# Nanobody variants against the Rsc1 bromodomain

The target was the bromodomain of chromatin structure-remodeling complex subunit Rsc1 from *Schizosaccharomyces pombe*.

Target sequence: KPLSSLEARAKVIMRQVRRYRDGSGRQLFAPFERLPDPRMFPEYYQAIEQPMALEVIQKKLSKHRYETIEQFVDDFNLMFDNAKSFNDPSSQVYRDADFLKNYLADVLRLE

Starting nanobody, numbered sequentially along the chain: EVQLVESGGGVVQPGRSLRLSCAASGFTFRLDEMHWVRQAPGKGLEWIGYILLLGNTSYNPSLKSLVTISRDDSTNTLYLQMNSLRAEDTAIYYCAKQDDDDFREDPSGDFDYWGKGTLVTVSS

This is the structural model for those sequences.
């Protein structure tokens, strides 16, 4: 079944952010693919009110849960903001989340 | 309908440079990522690299020092610059893209749309 115009846009945006690699070839997005295991990281779920990861976004996209592109972008930003809230600002995960949030904004300006 | 047409292939001497072009139509080129792939005689497909919407590139580590991918969104053209060519770089060179609904993170050389290819022969 063909995708809606919103879903096609969302997939293109998602691929740009997901595929970004720095000069060393490191894929910055890797930690954001899946939610932390609750059994291994219970403190994450105590601190983060609304957990978000790509797997959740992809599920919502496949089930047509987004009515606007802004709602999709909001979940991406939530995912990055959660990482910046939970992790120390000097950590790699924090810096990558910050970079990818700005990169997402740049991708959106092309549209 | 998506169309990708490579050009710029030919016979070149070892050590020389060559720039290949890929003319794109049938989709919004500036909003899509593009790939280069090659196939040497009797060998499998070898991914060269990609370029994202904002110009971010990534390359096959074995080819990184040889190649540069660029794009010109005003002319819907993808480029592959190759330098210091060697006989083993003799191959058919293809541009390729995934469909908008293709969620594969790594297509493993199995792209949805391909050009016809352009032959590069590195020979003295």
């Amino acid at each position: 079944k063909p995708l809606s115009s919103l879903e096609a846009r969302a997939k293109v945006i998602m691929r740009q952010v997901r595929r970004y690699r720095d000069g060393s070839g490191r894929q910055l997005f890797a930690p954001f693919e899946r939610l932390p295991d609750p059994r291994m990281f219970p403190e994450y779920y105590q601190a983060i009110e609304q957990p978000m990861a790509l797997e959740v976004i992809q599920k919502k996209l496949s089930k047509h849960r987004y009515e606007t592109i802004e709602q999709f972008v909001d979940d991406f930003n939530l995912m990055f903001d959660n990482a910046k809230s939970f992790n120390d600002p000097s950590s790699q995960v924090y810096r990558d989340a910050d970079f990818l949030k700005n990169y997402l904004a740049d991708v959106l300006r092309l549209e | 309908e998506v169309q990708l047409v490579e050009s710029g292939g030919g016979v070149v001497q070892p050590g020389r440079s060559l720039r290949l072009s890929c003319a794109a139509s049938g989709f919004t080129f500036r909003l899509d990522e593009m790939h280069w792939v090659r196939q040497a005689p009797g060998k499998g497909l070898e991914w060269i690299g990609y370029i994202l919407l904002l110009g971010n590139t990534s390359y096959n580590p074995s080819l990184k020092s040889l190649v540069t991918i660029s794009r010109d969104d005003s002319t819907n053209t993808l480029y592959l610059q190759m330098n210091s060519l060697r006989a083993e770089d003799t191959a058919i060179y293809y541009c390729a893209k995934q469909d908008d609904d293709d969620f594969r993170e790594d297509p493993s050389g199995d792209f949805d749309y391909w050009g016809k290819g352009t032959l590069v022969t590195v020979s003295s």

Every structure and every effect on binding described here came from computation rather than experiment.

## 1. D106P

The D106P change was predicted to help binding. Neither aspartate nor proline at this CDR3 position held a stable contact with the target, but the neighbors shifted. Binder Asp100 gained a backbone hydrogen bond to target Arg15, while binder Asp101 and Phe103 settled against target Lys11 and Arg15, respectively. Binder Glu105 lost its hold on target Arg18 and its backbone bond to Arg19. Proline restricts the backbone and may have favored a better loop shape. This variant became the current lead.

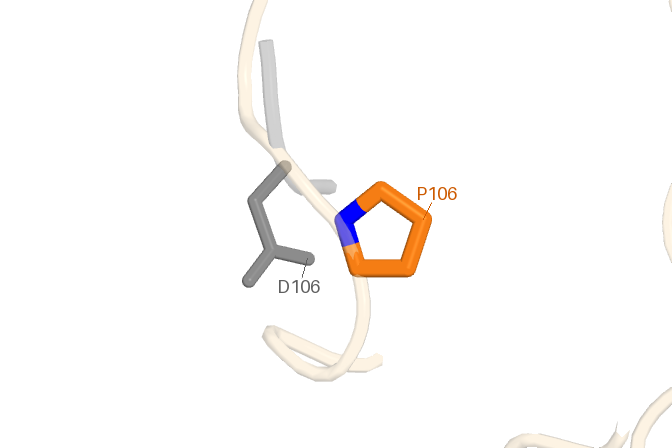
Close-up of D106P, with the old side chain gray and the new one orange; target residues, blue in these close-ups, are too distant to appear here. Dashes in these pictures mark polar contacts in a single prediction; a bond that most other predictions lack is treated as absent in the text.

## 2. L52W

L52W was evaluated for its effect on binding, and the prediction was strongly unfavorable. In CDR2, Leu52 had rested against target Gln16 and Arg19. With tryptophan, no reliable bound arrangement emerged, perhaps because the large indole did not fit the space leucine had filled. Leu52 stayed.

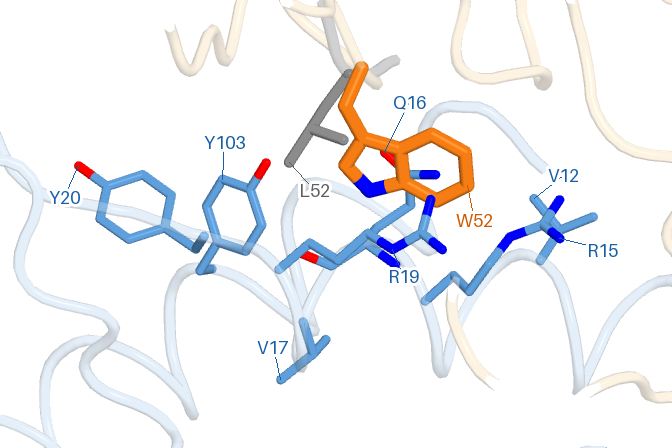
L52W laid onto the earlier design's pose, with target Gln16, Arg19, Tyr20 and their neighbors.

## 3. D101Q

With D101Q, the computed interface was likely worse than that of the current lead. Asp101 in CDR3 had lain against target Lys11, whereas glutamine met target Leu3, and binder Asp100 lost its backbone hydrogen bond to target Arg15. Removing a negative charge beside this basic helix may have displaced the loop. The substitution was dropped.

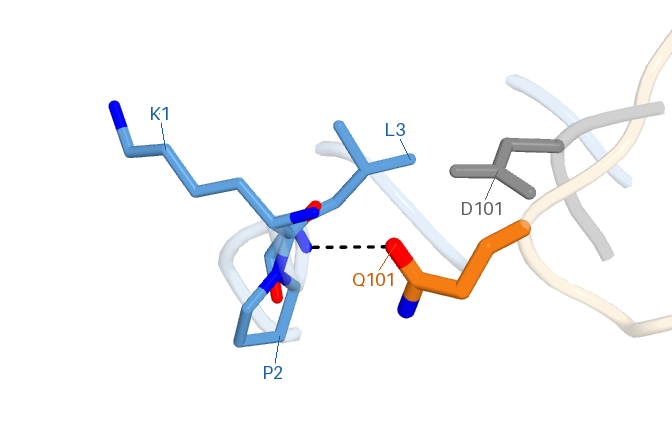
D101Q, with the old binder laid onto the new pose beside target Lys1, Pro2 and Leu3.

## 4. Y50R

I'd call Y50R a predicted loser for binding. Tyr50 in CDR2 had leaned on target Arg19 and hydrogen-bonded to its backbone. Arginine kept the bond but lost the packing and brought positive charge near target Arg19 and Arg21. Hydrogen bonds from binder Glu33 to target Gln16 and from binder Gln98 to target Arg19 also disappeared. Repulsion probably helped outweigh gains such as a salt bridge between binder Glu105 and target Arg21. Tyr50 was retained.

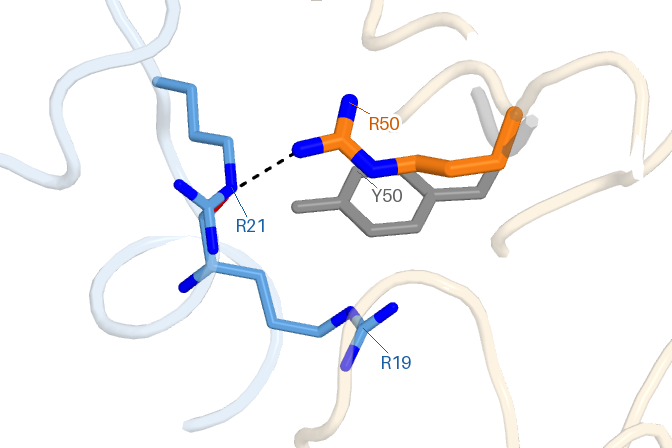
Y50R beside target Arg19 and Arg21.

## 5. D99S

The D99S change was neutral for predicted binding. Both residues at this CDR3 position hydrogen-bonded to target Arg15 through their own backbone, which may explain why exchanging the side chain mattered little. The current lead was unchanged.

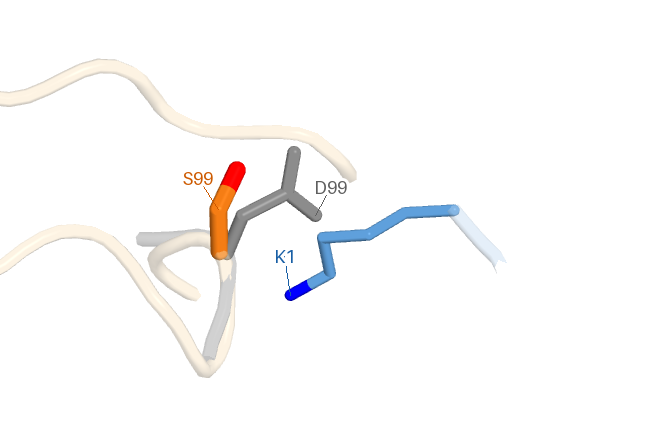
D99S with target Lys1.

## 6. D32E

When D32E was evaluated for binding, the computed call was neutral. Asp32 in CDR1 had formed a salt bridge with target Arg15, while the longer glutamate found no lasting partner. The bridge therefore seemed dispensable, possibly because binder Glu33 also paired with that arginine. Asp32 stayed.

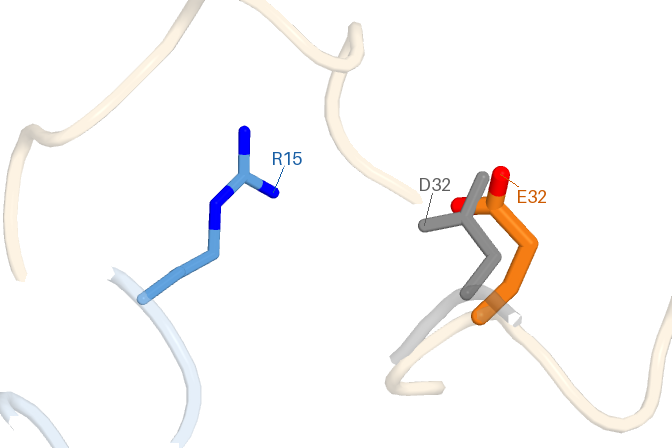
D32E beside target Arg15.

## 7. L52P/R104K

The modelled interface for L52P/R104K was likely far worse than that of the current lead. Binder Leu52 had contacted target Gln16 and Arg19, and Arg104 in CDR3 had made a backbone hydrogen bond to that same arginine. The variant could not be placed reliably on the target. Proline, which can distort a strand, was a likelier culprit than the conservative lysine, but their effects were not separated. Neither was kept.

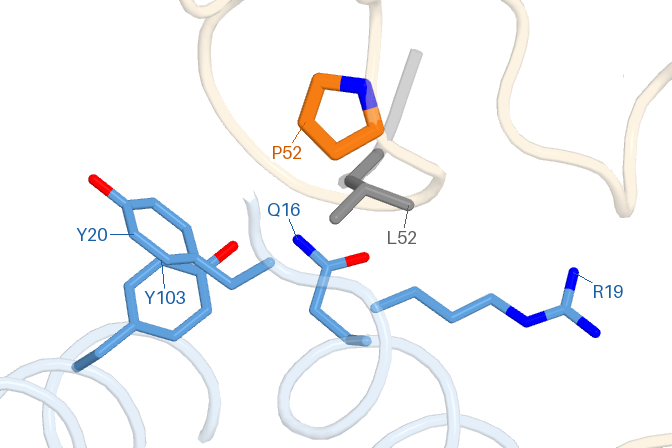
L52P with target Gln16, Arg19, Tyr20 and Tyr103.

## 8. L31W/L52Q

I'd call L31W/L52Q a heavy loser for predicted binding. Leu31 in CDR1 had only grazed target Val12, Leu110 and Glu111, whereas binder Leu52 had sat against target Gln16 and Arg19. The modelled complex was too uncertain to reveal new contacts. The result fitted a preference for leucine at position 52, although the tryptophan could also have contributed. The pair was discarded.

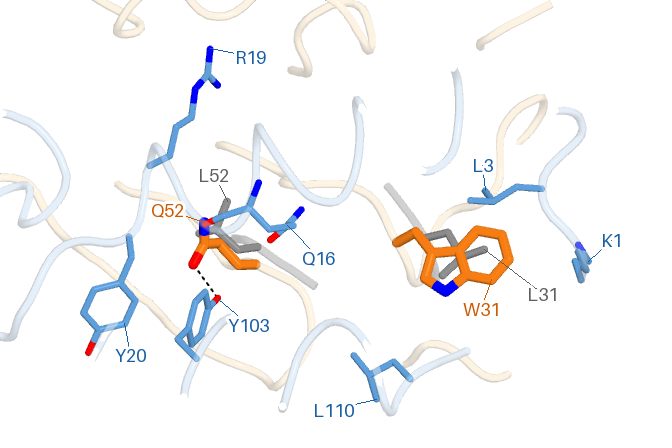
L31W/L52Q among target residues including Gln16, Arg19, Tyr20 and Leu110.

## 9. L54F/F103E

The L54F/F103E change was predicted to hurt binding severely. Leu54 in CDR2 had nestled among target Tyr103, Asp106, Val107 and Leu110, and Phe103 in CDR3 had covered target Lys11, Met14 and Arg15. No trustworthy binding geometry remained. A ring at position 54 might have crowded the target helix, or glutamate might have cost useful packing. Neither substitution was carried forward.

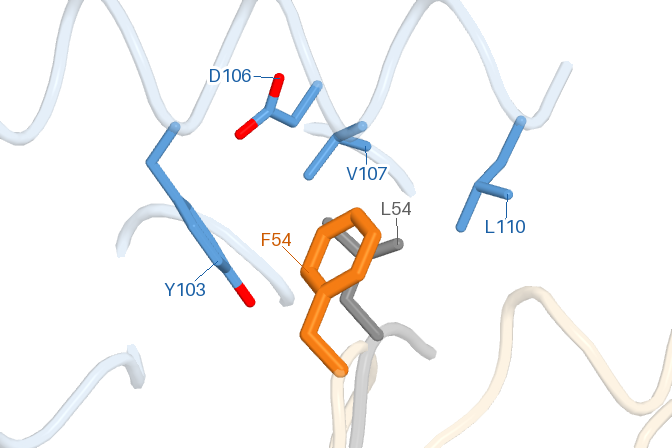
L54F with target Tyr103, Asp106, Val107 and Leu110.

## 10. D100W/R104D

D100W/R104D was evaluated for binding, and the prediction was neutral. In CDR3, position 100 traded its backbone hydrogen bond to target Arg15 for tryptophan packing against target Lys1, Glu7, Ala8 and Lys11. Position 104 kept its backbone bond to target Arg19 despite the charge reversal. Binder Asp101 left target Lys11 and formed a salt bridge with Lys1. Gains and losses may have cancelled, and the current lead stood.

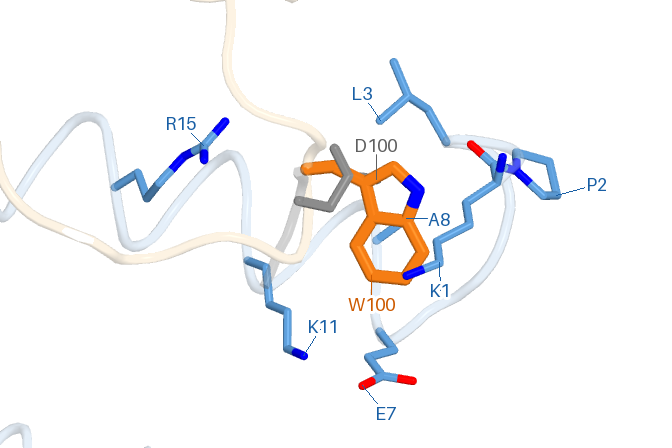
D100W with target residues including Lys1, Glu7, Ala8, Lys11 and Arg15.

## 11. L53D

For L53D, the computed interface was likely much worse than that of the current lead. Leu53 in CDR2 had packed against target Gln16 and Leu110, with a backbone hydrogen bond to Gln16. With aspartate, the binder found no convincing position. Burying a carboxylate near nonpolar side chains costs hydration, which plausibly explained the loss. The substitution was rejected.

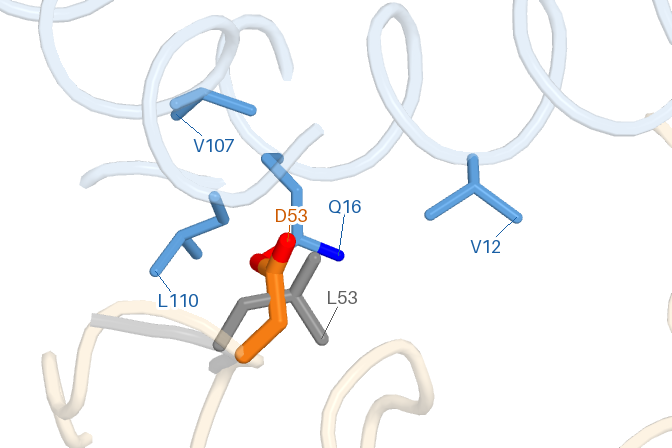
L53D laid onto the earlier design's pose, with target Val12, Gln16, Val107 and Leu110.

## 12. L53V/F103D

I'd call L53V/F103D a predicted winner for binding. Binder Val53 preserved leucine's contacts with target Gln16 and Leu110 and added packing against Val107. Binder Asp103 gave up phenylalanine's packing and only brushed target Lys11, Arg19 and Gln58. Nearby, binder Glu105 regained its salt bridge with target Arg18, while binder Asp101 stopped packing against target Lys11.

Valine may have suited the nonpolar patch, and aspartate the basic surroundings, but neither could be credited alone. Both entered the current lead, joining D106P.

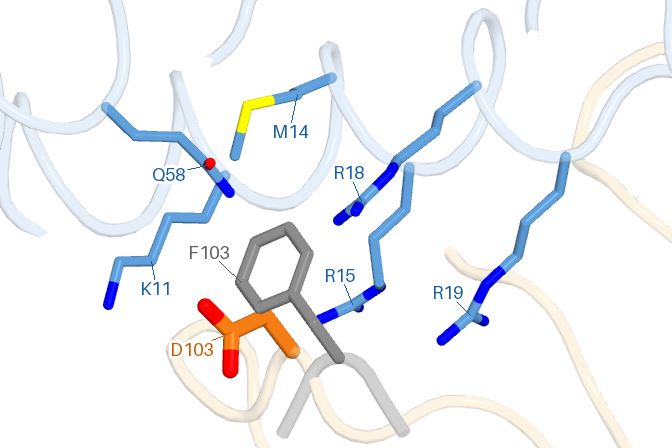
F103D with target Lys11, Met14, Arg15, Arg18, Arg19 and Gln58.

## 13. N56F

The N56F change was predicted to hurt binding. Asn56 in CDR2 had rested on target Tyr20 and hydrogen-bonded to the backbone of target Arg21. Phenylalanine reached target Tyr20 and Tyr103 but could not supply that bond, and the salt bridge from binder Glu105 to target Arg18 was lost. Extra aromatic contact apparently did not repay the polar losses, so Asn56 stayed.

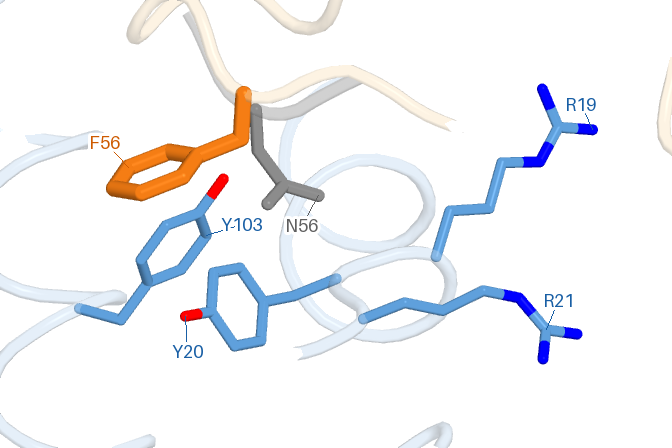
N56F with target Arg19, Tyr20, Arg21 and Tyr103.

## 14. D102S

D102S was evaluated for binding, and the computed call was favorable. Serine kept this CDR3 position's backbone hydrogen bond to target Arg15, while binder Asp32 lost its salt bridge to that arginine. These contacts did not explain the gain, though a small neutral residue might have eased repulsion within the aspartate-rich loop. D102S joined the current lead.

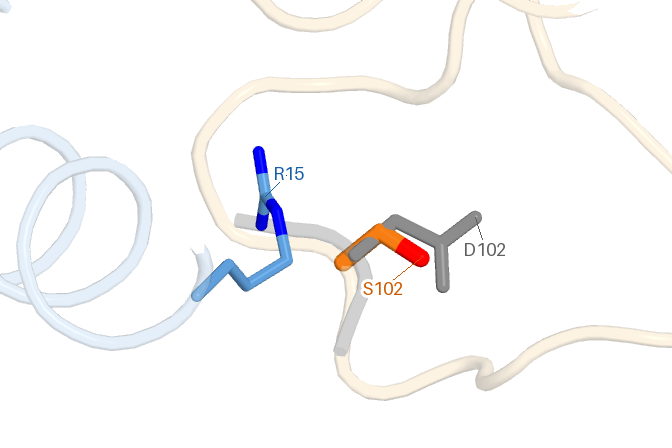
D102S beside target Arg15.

## 15. V53I/L54F

With V53I/L54F, the predicted interface was likely far worse than that of the current lead. Both CDR2 positions kept their target partners: Gln16, Val107 and Leu110 for isoleucine, and Tyr103, Asp106, Val107 and Leu110 for phenylalanine. Binder Glu33 even added packing against target Arg19, so the contacts offered no clear cause. The larger side chains may have fitted less comfortably. L54F had now appeared in two very poor variants, though never alone. Val53 and Leu54 were retained.

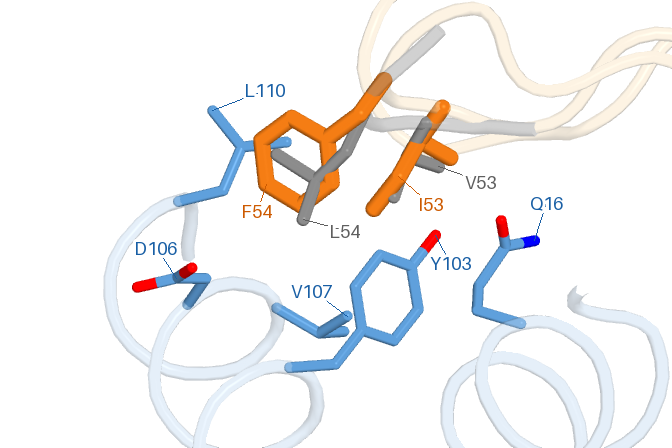
V53I/L54F with target Gln16, Tyr103, Asp106, Val107 and Leu110.

## 16. S102Y

The S102Y change hurt predicted binding greatly. Tyrosine made the same backbone hydrogen bond to target Arg15 as serine, leaving the drop unexplained by contacts. Serine had outranked both aspartate and tyrosine, suggesting that this part of CDR3 preferred a small, uncharged side chain. Ser102 stayed.

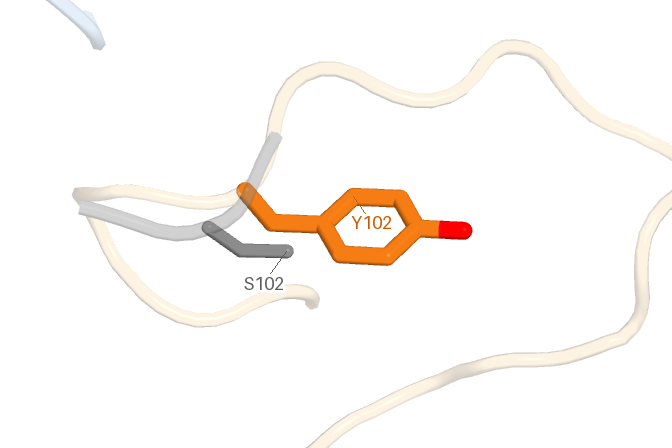
S102Y, with no target residue near enough to be drawn.

## 17. R30F

When R30F was evaluated for binding, the prediction was strongly unfavorable. Arg30 in CDR1 had hydrogen-bonded to the backbone of target Leu110, which phenylalanine merely skimmed. Binder Glu33 shifted its packing from target Arg15 to Arg19, and binder Asp99 gained a backbone bond to Arg15. Carbonyls at a helix end often need a hydrogen-bond donor, so losing arginine's donor groups was a plausible cause. Arg30 was kept.

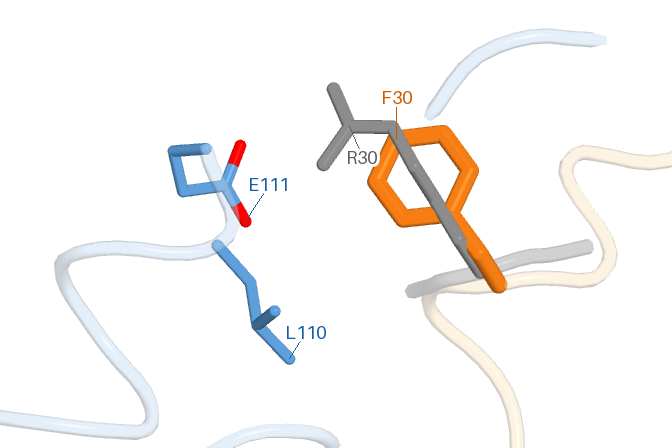
R30F beside target Leu110 and Glu111.

## 18. L31Q/P106T

The computed interface for L31Q/P106T was likely worse than that of the current lead. In CDR1, glutamine replaced leucine's packing against target Leu110 and Glu111 with a hydrogen bond to the Leu110 backbone. In CDR3, threonine, like proline, scarcely reached target Arg19. Binder Glu33 moved its packing to target Arg19 and lost its salt bridge with Arg15, and binder Glu105 lost its bridge to Arg19. Reduced packing or a looser loop could have been responsible. Neither substitution was adopted.

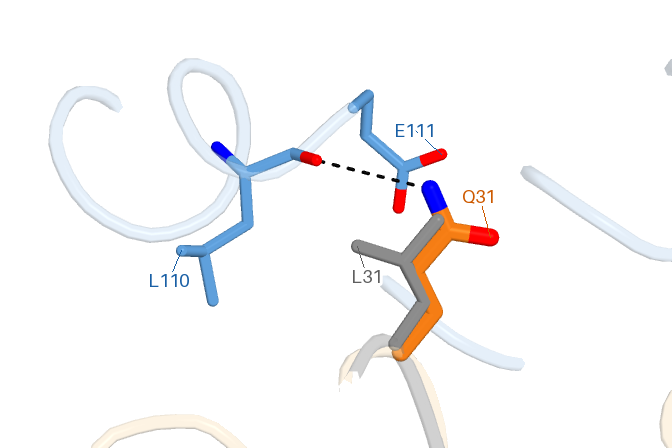
L31Q beside target Leu110 and Glu111.

## 19. D100N

I'd call D100N a loser for predicted binding. At this CDR3 position, both residues lay against target Ala8 and Val12 and made a backbone hydrogen bond to target Arg15, so the contacts gave no explanation. Weaker long-range attraction to the basic helix was one possibility. D100W had removed the same charge without a net penalty, but there R104D might have compensated. Asp100 stayed.

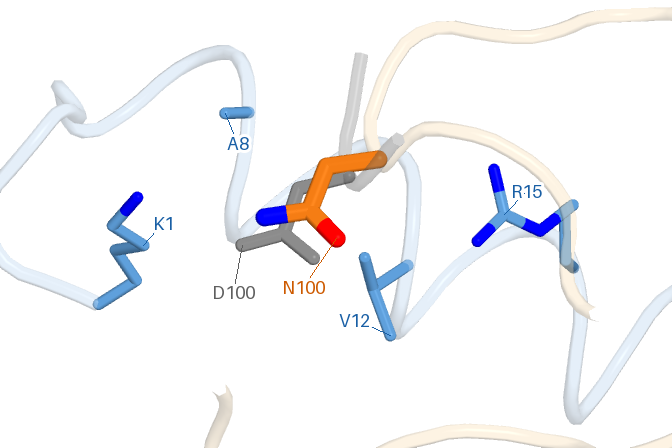
D100N with target Lys1, Ala8, Val12 and Arg15.

## The best design and what the predictions favored

Variant 14 was the best overall. It carried L53V/D102S/F103D/D106P, had a confidently modelled interface and ranked far above the starting nanobody in predicted binding.

Final sequence: EVQLVESGGGVVQPGRSLRLSCAASGFTFRLDEMHWVRQAPGKGLEWIGYILVLGNTSYNPSLKSLVTISRDDSTNTLYLQMNSLRAEDTAIYYCAKQDDDSDREPPSGDFDYWGKGTLVTVSS

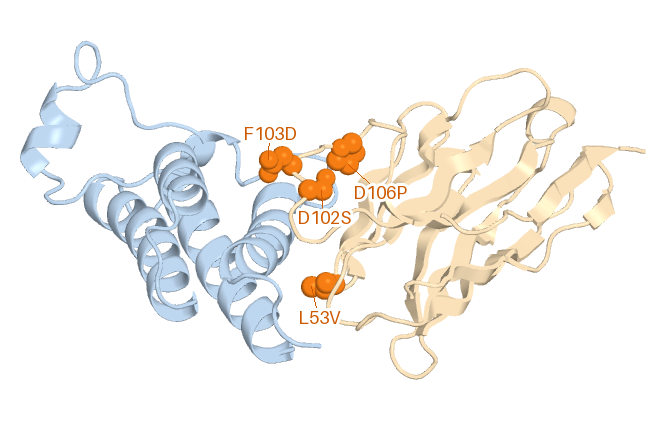
The whole final complex, with the target pale blue, the binder pale orange and the side chains that differ from the start as orange spheres.

The predictions favored compact aliphatic side chains in CDR2: Leu52 against target Gln16 and Arg19, and Val53 and Leu54 against the helical patch around target Val107 and Leu110. Leu31 in CDR1 extended that packing. Around these residues, the preferred side chains could hydrogen-bond to the target's backbone, as binder Arg30, Tyr50 and Asn56 did at target Leu110, Arg19 and Arg21, respectively.

The target's basic helix, bearing Lys11, Arg15, Arg18 and Arg19, was matched by salt bridges from binder Glu33, Asp103 and Glu105 and by hydrogen bonds from Gln98 and the CDR3 backbone. Within that loop, the predictions favored aspartate at 100 and 101, a small serine at 102 and proline at 106. Binder positions 32, 99 and 104 appeared more tolerant.

The choices to avoid, by these predictions, were tryptophan at binder position 52, negative charge at 53, positive charge at 50, and aromatic rings at 30, 56 or 102. Proline or glutamine at 52 and phenylalanine at 54 were also suspect, although that evidence came only from paired substitutions.